A nanobody against the copper chaperone PCu(A)C

The target was PCu(A)C, a copper chaperone from the bacterium Solimonas. Its binding site combined strands bearing methionine, histidine and arginine side chains with loops rich in proline and glycine.

Target sequence, possibly a single domain of the protein: MRTVLLALLPLLALAACRQPPGELRLGDAWIREAPSEGPMAGYVRIDNGLPEALRCDGATSPDFGAIEIHRSALENGMSRMLRDQVVEVPARGQALLQPGDYHLMLFRPQRALKAGDHATITLLCGTRHASAEFTIRAP

Starting nanobody sequence: QVQLQESGGGLVEAGGSLRLSCLGSGLTESLFLMGWFRQAPGKEREFVASIILSDGSTNYADSVKGRFTISRDNAKNTVYLQMSSLKPEDTAVYYCAGLLGDFIYVWGQGTQVTVSS

Predicted starting complex, target first:
């Protein structure tokens, strides 16, 4: 029995050396503090360790009444907000939600959220979901 | 620069109605959202309602949902708050706010709403 397991170990070792099947992860997650529980902006890095590209088009949280994916853009020298965005995340790659670009628009905080507080957000990418603790930062 | 000016505040009996207006002037093209906040005596300022200017999508605080309606007239750079079924708890200074594309809030000076019992 150990000799048959040793004969299979080279194949398992090759699989282990090639990185295990990846997962969808969130990193560097934070929220810009807004005055008086007004609409807030959330930012995150999306790490797609999967062998397939993902499309992220929504998010949920117990801490917010609604979440939308928006994109900031410059048109004719003016800032504009584009709604109903889909974030494409390459296979085994990443995408950024960052100031001046894609972000989470966070409506109706369900409690006071001040700098140093945390909120949990789940990102929806087809059938794949990932959650992170977002840290509230001063504006 | 963007400047916001509220109007329409006043005294009203409980159960009554009142309509607030917020006029934007200056570089109003830089606003993507406008809304209303309020501050009651001795309390912190709180969110009331917001509207996305491009498509009219609205959000309301639970305390006002079903009683207050936010609306816009983009041609006049004006946002309205129609308040109905007013309660003494709605007594506050109401502030218009605007949100710029760089996530900076701009504020009006406020208008007093007083609801008598």
């Amino acid at each position: 029995m150990r000799t048959v397991l040793l004969a299979l170990l080279p194949l398992l070792a090759l699989a282990a050396c090639r990185q295990p099947p990846g997962e969808l992860r969130l990193g560097d997650a934070w929220i810009r503090e807004a005055p008086s529980e007004g609409p807030m902006a959330g930012y995150v890095r999306i790490d797609n360790g999967l062998p397939e590209a993902l499309r992220c088009d929504g998010a949920t949280s117990p801490d917010f009444g609604a979440i939308e994916i928006h994109r900031s853009a410059l048109e004719n020298g003016m800032s504009r907000m584009l709604r109903d965005q889909v974030v494409e995340v390459p296979a085994r790659g990443q995408a950024l939600l960052q100031p001046g670009d894609y972000h989470l628009m966070l409506f109706r905080p369900q409690r006071a959220l001040k700098a140093g507080d945390h909120a949990t957000i789940t990102l929806l990418c087809g059938t794949r979901h990932a959650s992170a603790e977002f840290t509230i930062r001063a504006p | 620069q963007v400047q916001l000016q509220e109007s329409g505040g006043g005294l009203v009996e409980a159960g009554g109605s009142l309509r607030l207006s917020c006029l934007g002037s200056g570089l109003t093209e830089s606003l993507f959202l406008m809304g209303w906040f309020r501050q009651a005596p001795g309390k912190e300022r709180e969110f009331v309602a917001s509207i996305i200017l491009s498509d009219g999508s609205t959000n309301y605080a639970d305390s006002v949902k079903g009683r207050f309606t936010i609306s816009r007239d983009n041609a006049k750079n004006t946002v309205y708050l129609q308040m109905s079924s007013l309660k003494p708890e709605d007594t506050a200074v109401y502030y218009c706010a605007g949100l710029l594309g760089d996530f900076i809030y701009v504020w009006g000076q406020g208008t007093q709403v007083t609801v008598s019992s």

Residues are numbered sequentially along each chain, without an antibody numbering scheme. All structures and outcomes were computed, and none was confirmed by experiment. Each trial made one substitution in the parent, the best design up to that point, and was judged against it.

In the first trial, Ile52Gln in CDR2 reduced predicted binding. The isoleucine had rested against target Arg83, whereas glutamine only grazed that residue and nearby Glu68, His70 and Phe107. Arginine has a hydrocarbon stem beneath its charged tip, and a nonpolar neighbor probably suited it better than an amide did. Isoleucine was retained.

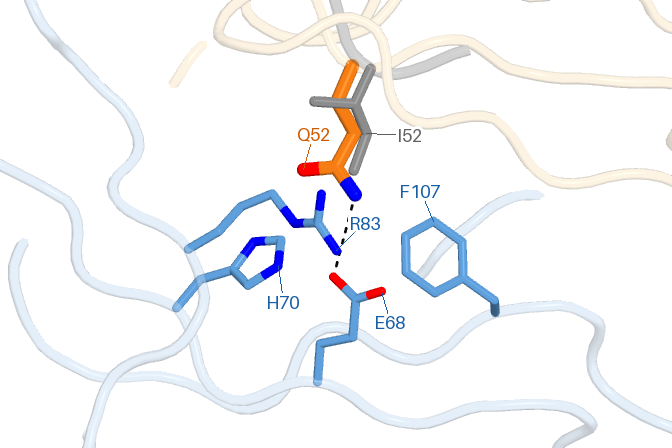
Ile52Gln is shown with the old side chain in gray, the new one in orange, and target Glu68, His70, Arg83 and Phe107 in blue. The close-ups each come from a single predicted structure, whose polar contacts are dashed; the text counts only contacts that most of the models share.

Glu29Ser in CDR1 improved predicted binding. Serine kept the glutamate's contact with target Met78 and added a backbone-to-backbone hydrogen bond with target Ser79. Binder Ser54 also gained a hydrogen bond to the backbone of target Met81, although binder Phe32 left target Met105. The shorter side chain may have let the two main chains approach more closely. This design became the parent.

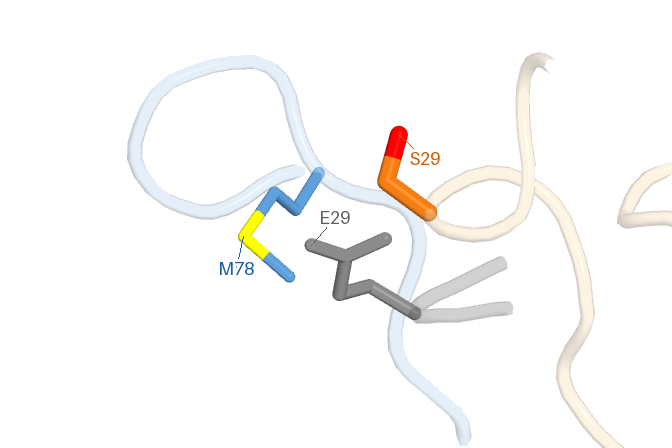
Glu29Ser is shown beside target Met78.

With Phe103Pro in CDR3, the modelled interaction got stronger. Phenylalanine had lain against target Met40, Ala41, Met81, His103 and Met105. Proline kept all but Met40, and its backbone accepted a hydrogen bond from target Arg32. The nanobody also shifted, bringing its Phe32 onto target His70 and Arg83 while giving up the new backbone bond at its Ser29. Proline restricts the main chain and may have steadied the loop, though the shift made the cause hard to localize. The substitution was carried forward.

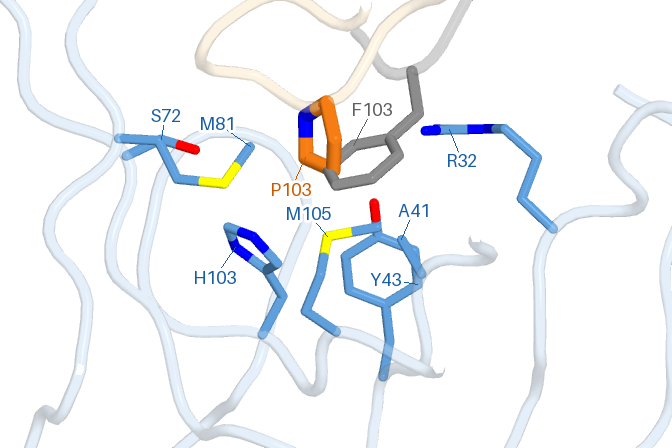
Phe103Pro is shown among target Arg32, Ala41, Met81, His103 and Met105.

Pro103Leu came out behind in the prediction. Leucine reproduced proline's packing and its backbone bond to target Arg32, and further contacts appeared elsewhere, so the contacts did not explain the loss. Proline's rigidity may have been the missing feature, and the parent kept it.

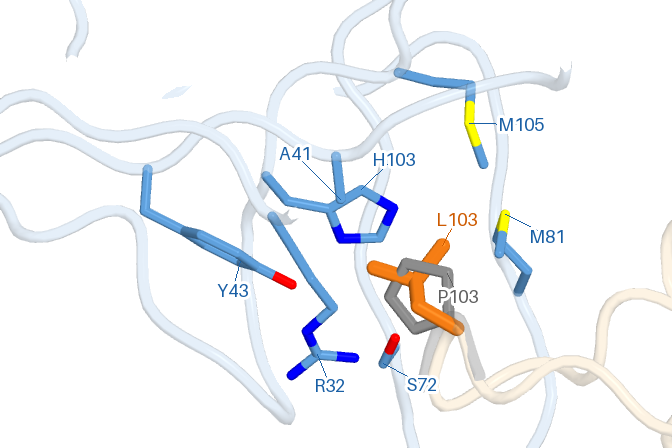
Pro103Leu is shown with target Arg32, Ala41, Met81, His103 and Met105.

Ile52Val was computed to be unfavorable and was dropped. In this parent the isoleucine touched both Arg83 and Phe107 of the target, while valine, one carbon shorter, scarcely reached Arg83. A new hydrogen bond from binder Asn59 to target Arg108 did not make up the difference. The position appeared to need reach as well as nonpolar character.

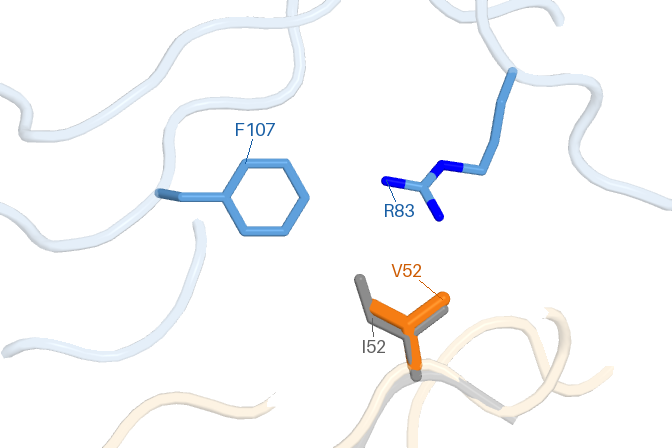
Ile52Val is shown next to target Arg83 and Phe107.

Gly101Ser in CDR3 came out ahead in the prediction. Glycine had offered only a backbone hydrogen bond to target Ser72. Serine preserved it, added a hydrogen bond to target Ser79, and settled against target Arg80 and Met81. Elsewhere, binder Tyr105 picked up target Ala34, and binder Ser29 lost target Met78. A small hydroxyl side chain seemed to fit the space beside this strand, and it joined the parent.

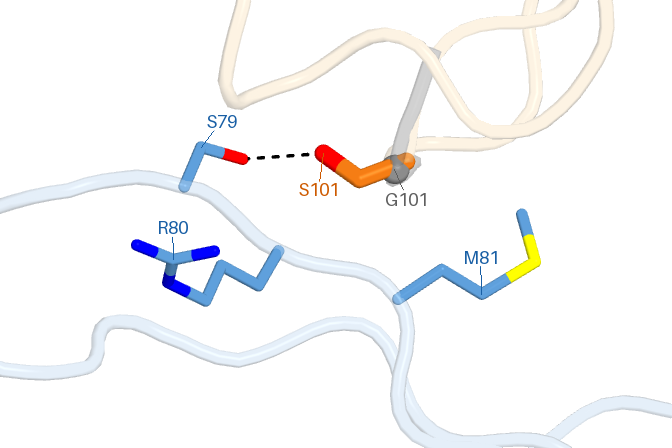
Gly101Ser is shown alongside target Ser79, Arg80 and Met81.

Pro103Gly weakened the modelled interaction. With no side chain, glycine lost the packing against target Met81, His103 and Met105 and only brushed Arg32 and Ala41. Binder Asp102 found new backbone bonds, but binder Ser101 lost its bond to target Ser72. Glycine probably both uncovered a nonpolar patch and loosened the loop, and proline stayed.

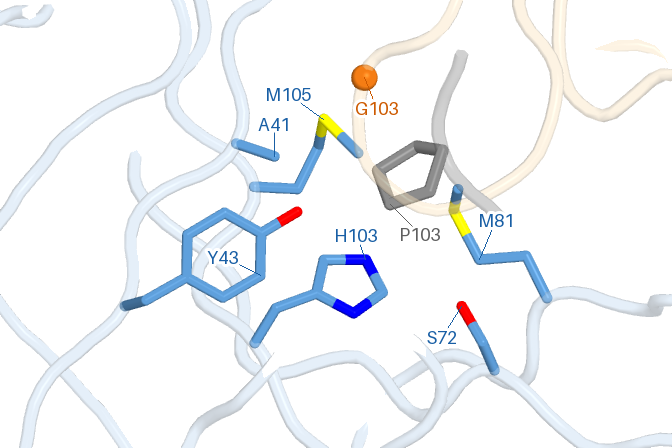
Pro103Gly is shown with target Ala41, Met81, His103 and Met105.

Tyr105Ile in CDR3 sharply reduced predicted binding and was rejected. Tyrosine had lain against target Ala34 and Pro35 while hydrogen bonding to the backbone of target Pro39. The isoleucine variant could not be placed reliably on the target, so its contacts were unknown. Aromatic rings stack well on proline, and isoleucine lacks both the ring and the hydroxyl, a plausible reason for the drop.

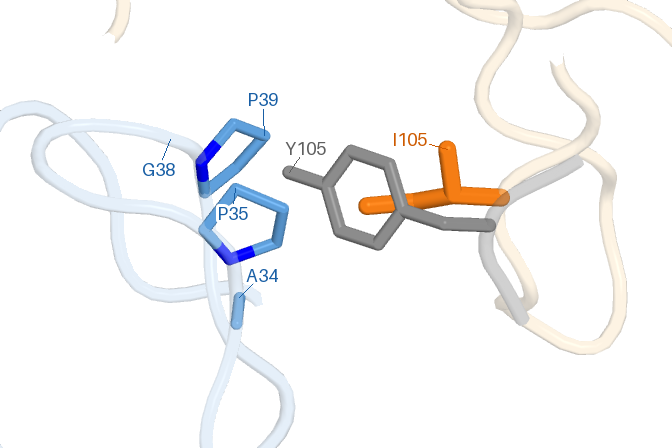
Tyr105Ile is shown by target Ala34, Pro35, Gly38 and Pro39.

Leu99Arg, also in CDR3, was computed to be strongly unfavorable. Leucine had made a nonpolar contact with target Met105, and the arginine variant gave no trustworthy arrangement of the complex. Burying a long, charged side chain against methionine would likely be costly. The parent kept leucine.

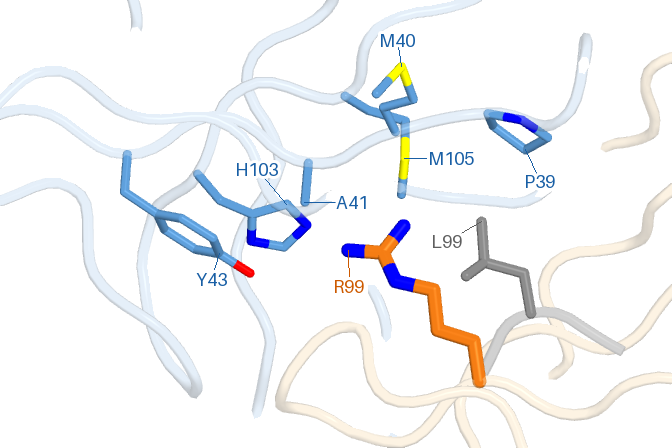
Leu99Arg is shown among target Pro39, Met40, Ala41, Tyr43, His103 and Met105.

After Ser101Glu, the modelled interaction got weaker. Glutamate still formed a hydrogen bond with target Ser79, but lost serine's backbone bond to target Ser72 and its close fit against Arg80 and Met81. The space that accepted serine was perhaps ill suited to a longer, charged group, and the substitution was discarded.

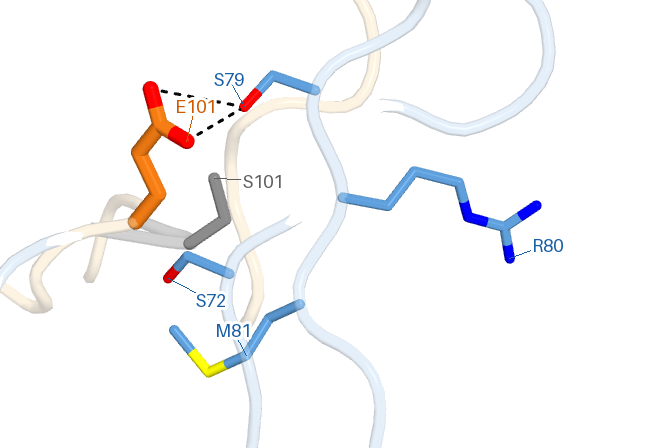
Ser101Glu is shown beside target Ser72, Ser79, Arg80 and Met81.

Leu33Phe in CDR1 was computed to be favorable. Leucine had touched only target Pro39, whereas phenylalanine covered Gly38 as well. Glycine leaves the main chain exposed, offering a surface that a flat ring can suit. Hydrogen bonds to the target backbone also appeared, from binder Thr28 and Ser30 to target Ser79 and from binder Ser101 to target Met81, so part of the gain may have come from better seating of the loops. The substitution was adopted.

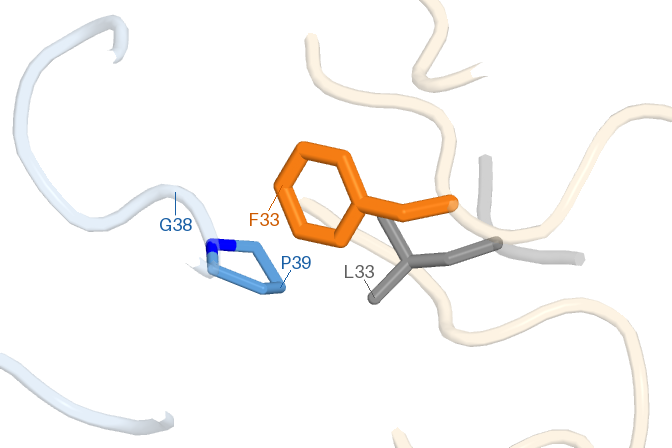
Leu33Phe is shown with target Gly38 and Pro39.

Ser30Asn in CDR1 left predicted binding essentially unchanged. Asparagine kept the backbone-to-backbone bond with target Ser79 and exchanged serine's side-chain hydrogen bond for contact with target Met78. The trade appeared even, perhaps because the main chain did much of the work here. Serine remained in the parent.

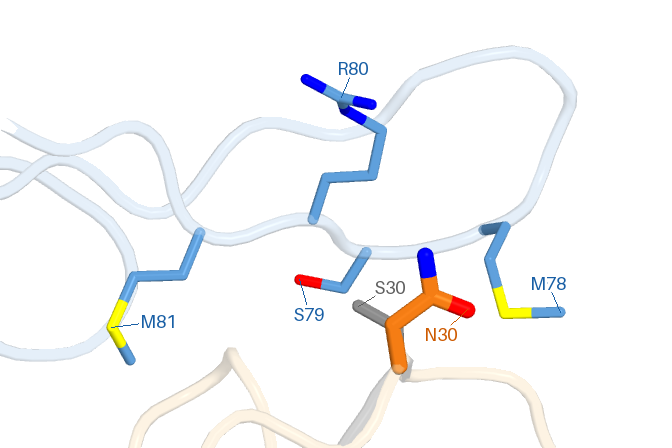
Ser30Asn is shown alongside target Met78, Ser79, Arg80 and Met81.

Ile52Tyr came out about level in the prediction and was not taken up. Tyrosine maintained the isoleucine's contact with target Phe107 and also reached target Pro39, but the salt bridge between binder Asp55 and target Arg83 disappeared. The added packing and the lost charge pair may have cancelled out.

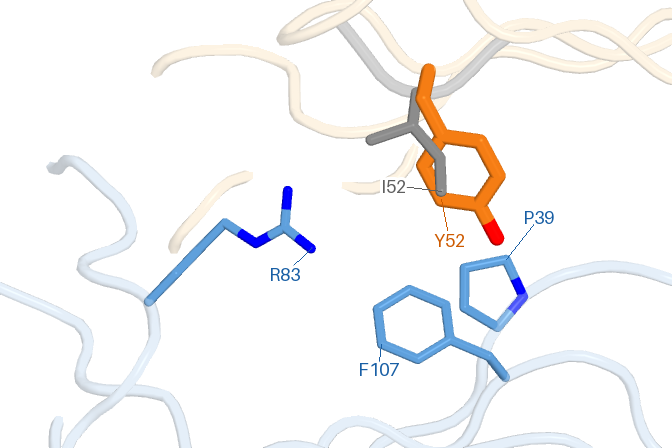
Ile52Tyr is shown near target Pro39, Arg83 and Phe107.

Tyr105Glu made the modelled interaction much weaker. Glutamate abandoned the tyrosine's contacts with target Ala34, Pro35 and Pro39 and hydrogen bonded to target Ser36 instead. Binder Phe33, Phe37 and Phe47 each lost a contact with the same loop. New polar bonds were apparently a poor replacement for an aromatic ring against proline, and tyrosine was kept.

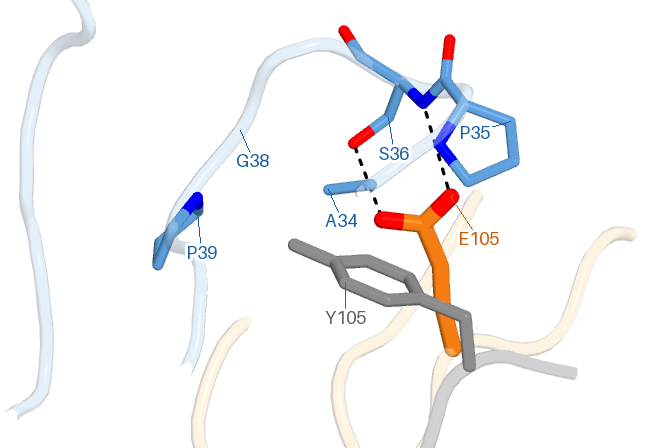
Tyr105Glu is shown by target Ala34, Pro35, Ser36, Gly38 and Pro39.

Pro103Phe, which restored the starting residue, fell far behind in the prediction. Phenylalanine matched proline's contacts with target Met81, His103 and Met105, and even added target Ala41 and a backbone bond to target Arg32. The cost seemed to fall on its neighbors. Binder Asp102 lost its backbone bonds to target Ser72 and Gly100, and binder Ser101 traded its bond to target Met81 for one to Ser79. This again suggested that proline shaped the loop, and it was retained.

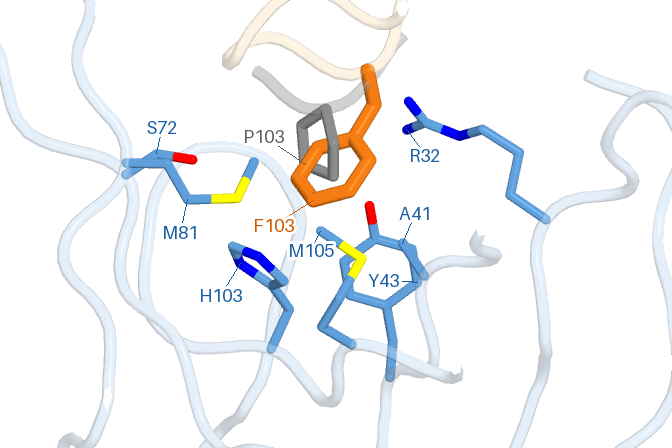
Pro103Phe is shown among target Arg32, Ala41, Ser72, Met81, His103 and Met105.

Leu100Val in CDR3 was computed to be roughly neutral. Both side chains made only glancing contact with target Met81, and binder Ser101 switched hydrogen bonding from that residue to target Ser79. The side chain at this position seemed to contribute little directly, and the parent stood.

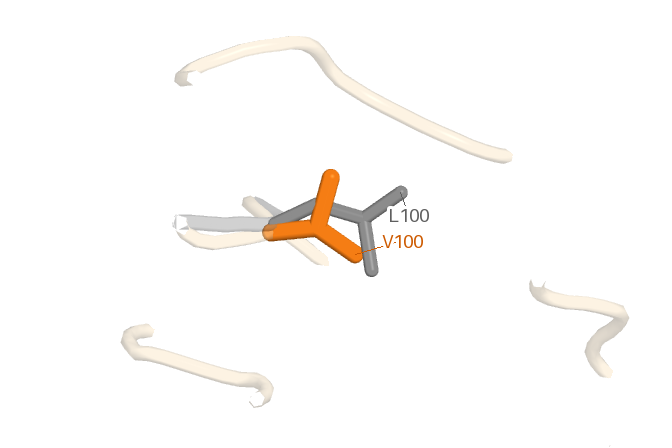
Leu100Val is shown with no target residue close enough to be drawn.

The best design overall was Glu29Ser/Leu33Phe/Gly101Ser/Phe103Pro. Its predicted binding was greatly improved over the start, and its interface was modelled with confidence.

Final nanobody sequence: QVQLQESGGGLVEAGGSLRLSCLGSGLTSSLFFMGWFRQAPGKEREFVASIILSDGSTNYADSVKGRFTISRDNAKNTVYLQMSSLKPEDTAVYYCAGLLSDPIYVWGQGTQVTVSS

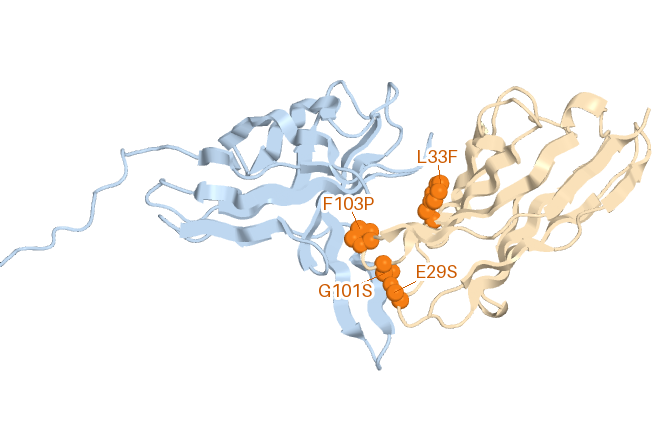
The whole complex is shown with the target in pale blue, the binder in pale orange, and the Glu29Ser/Leu33Phe/Gly101Ser/Phe103Pro side chains as orange spheres.

Taken together, the predictions favored aromatic rings against the target loop from Ala34 to Pro39, supplied by binder Tyr105 and Phe33 alongside the untested framework residues Phe37, Phe47 and Trp107. Over target Met81, His103 and Met105 they favored nonpolar side chains, with leucine at binder position 99 and a compact, rigid proline at 103. Near the target strand around Ser79 they preferred serine at binder positions 29 and 101, amid backbone hydrogen bonds from binder Thr28, Ser30, Ser101 and Asp102. Binder position 52 did best with a largely nonpolar side chain long enough to reach target Phe107, while positions 30 and 100 tolerated conservative changes.

The changes expected to hurt most were replacing the binder's Tyr105 with an aliphatic or acidic residue, putting arginine at 99, and returning phenylalanine to 103. Leucine or glycine at 103, glutamate at 101, and valine or glutamine at 52 were also disfavored. Extra side-chain contacts did not reliably improve predicted binding when they came at the expense of bonds made by neighboring residues.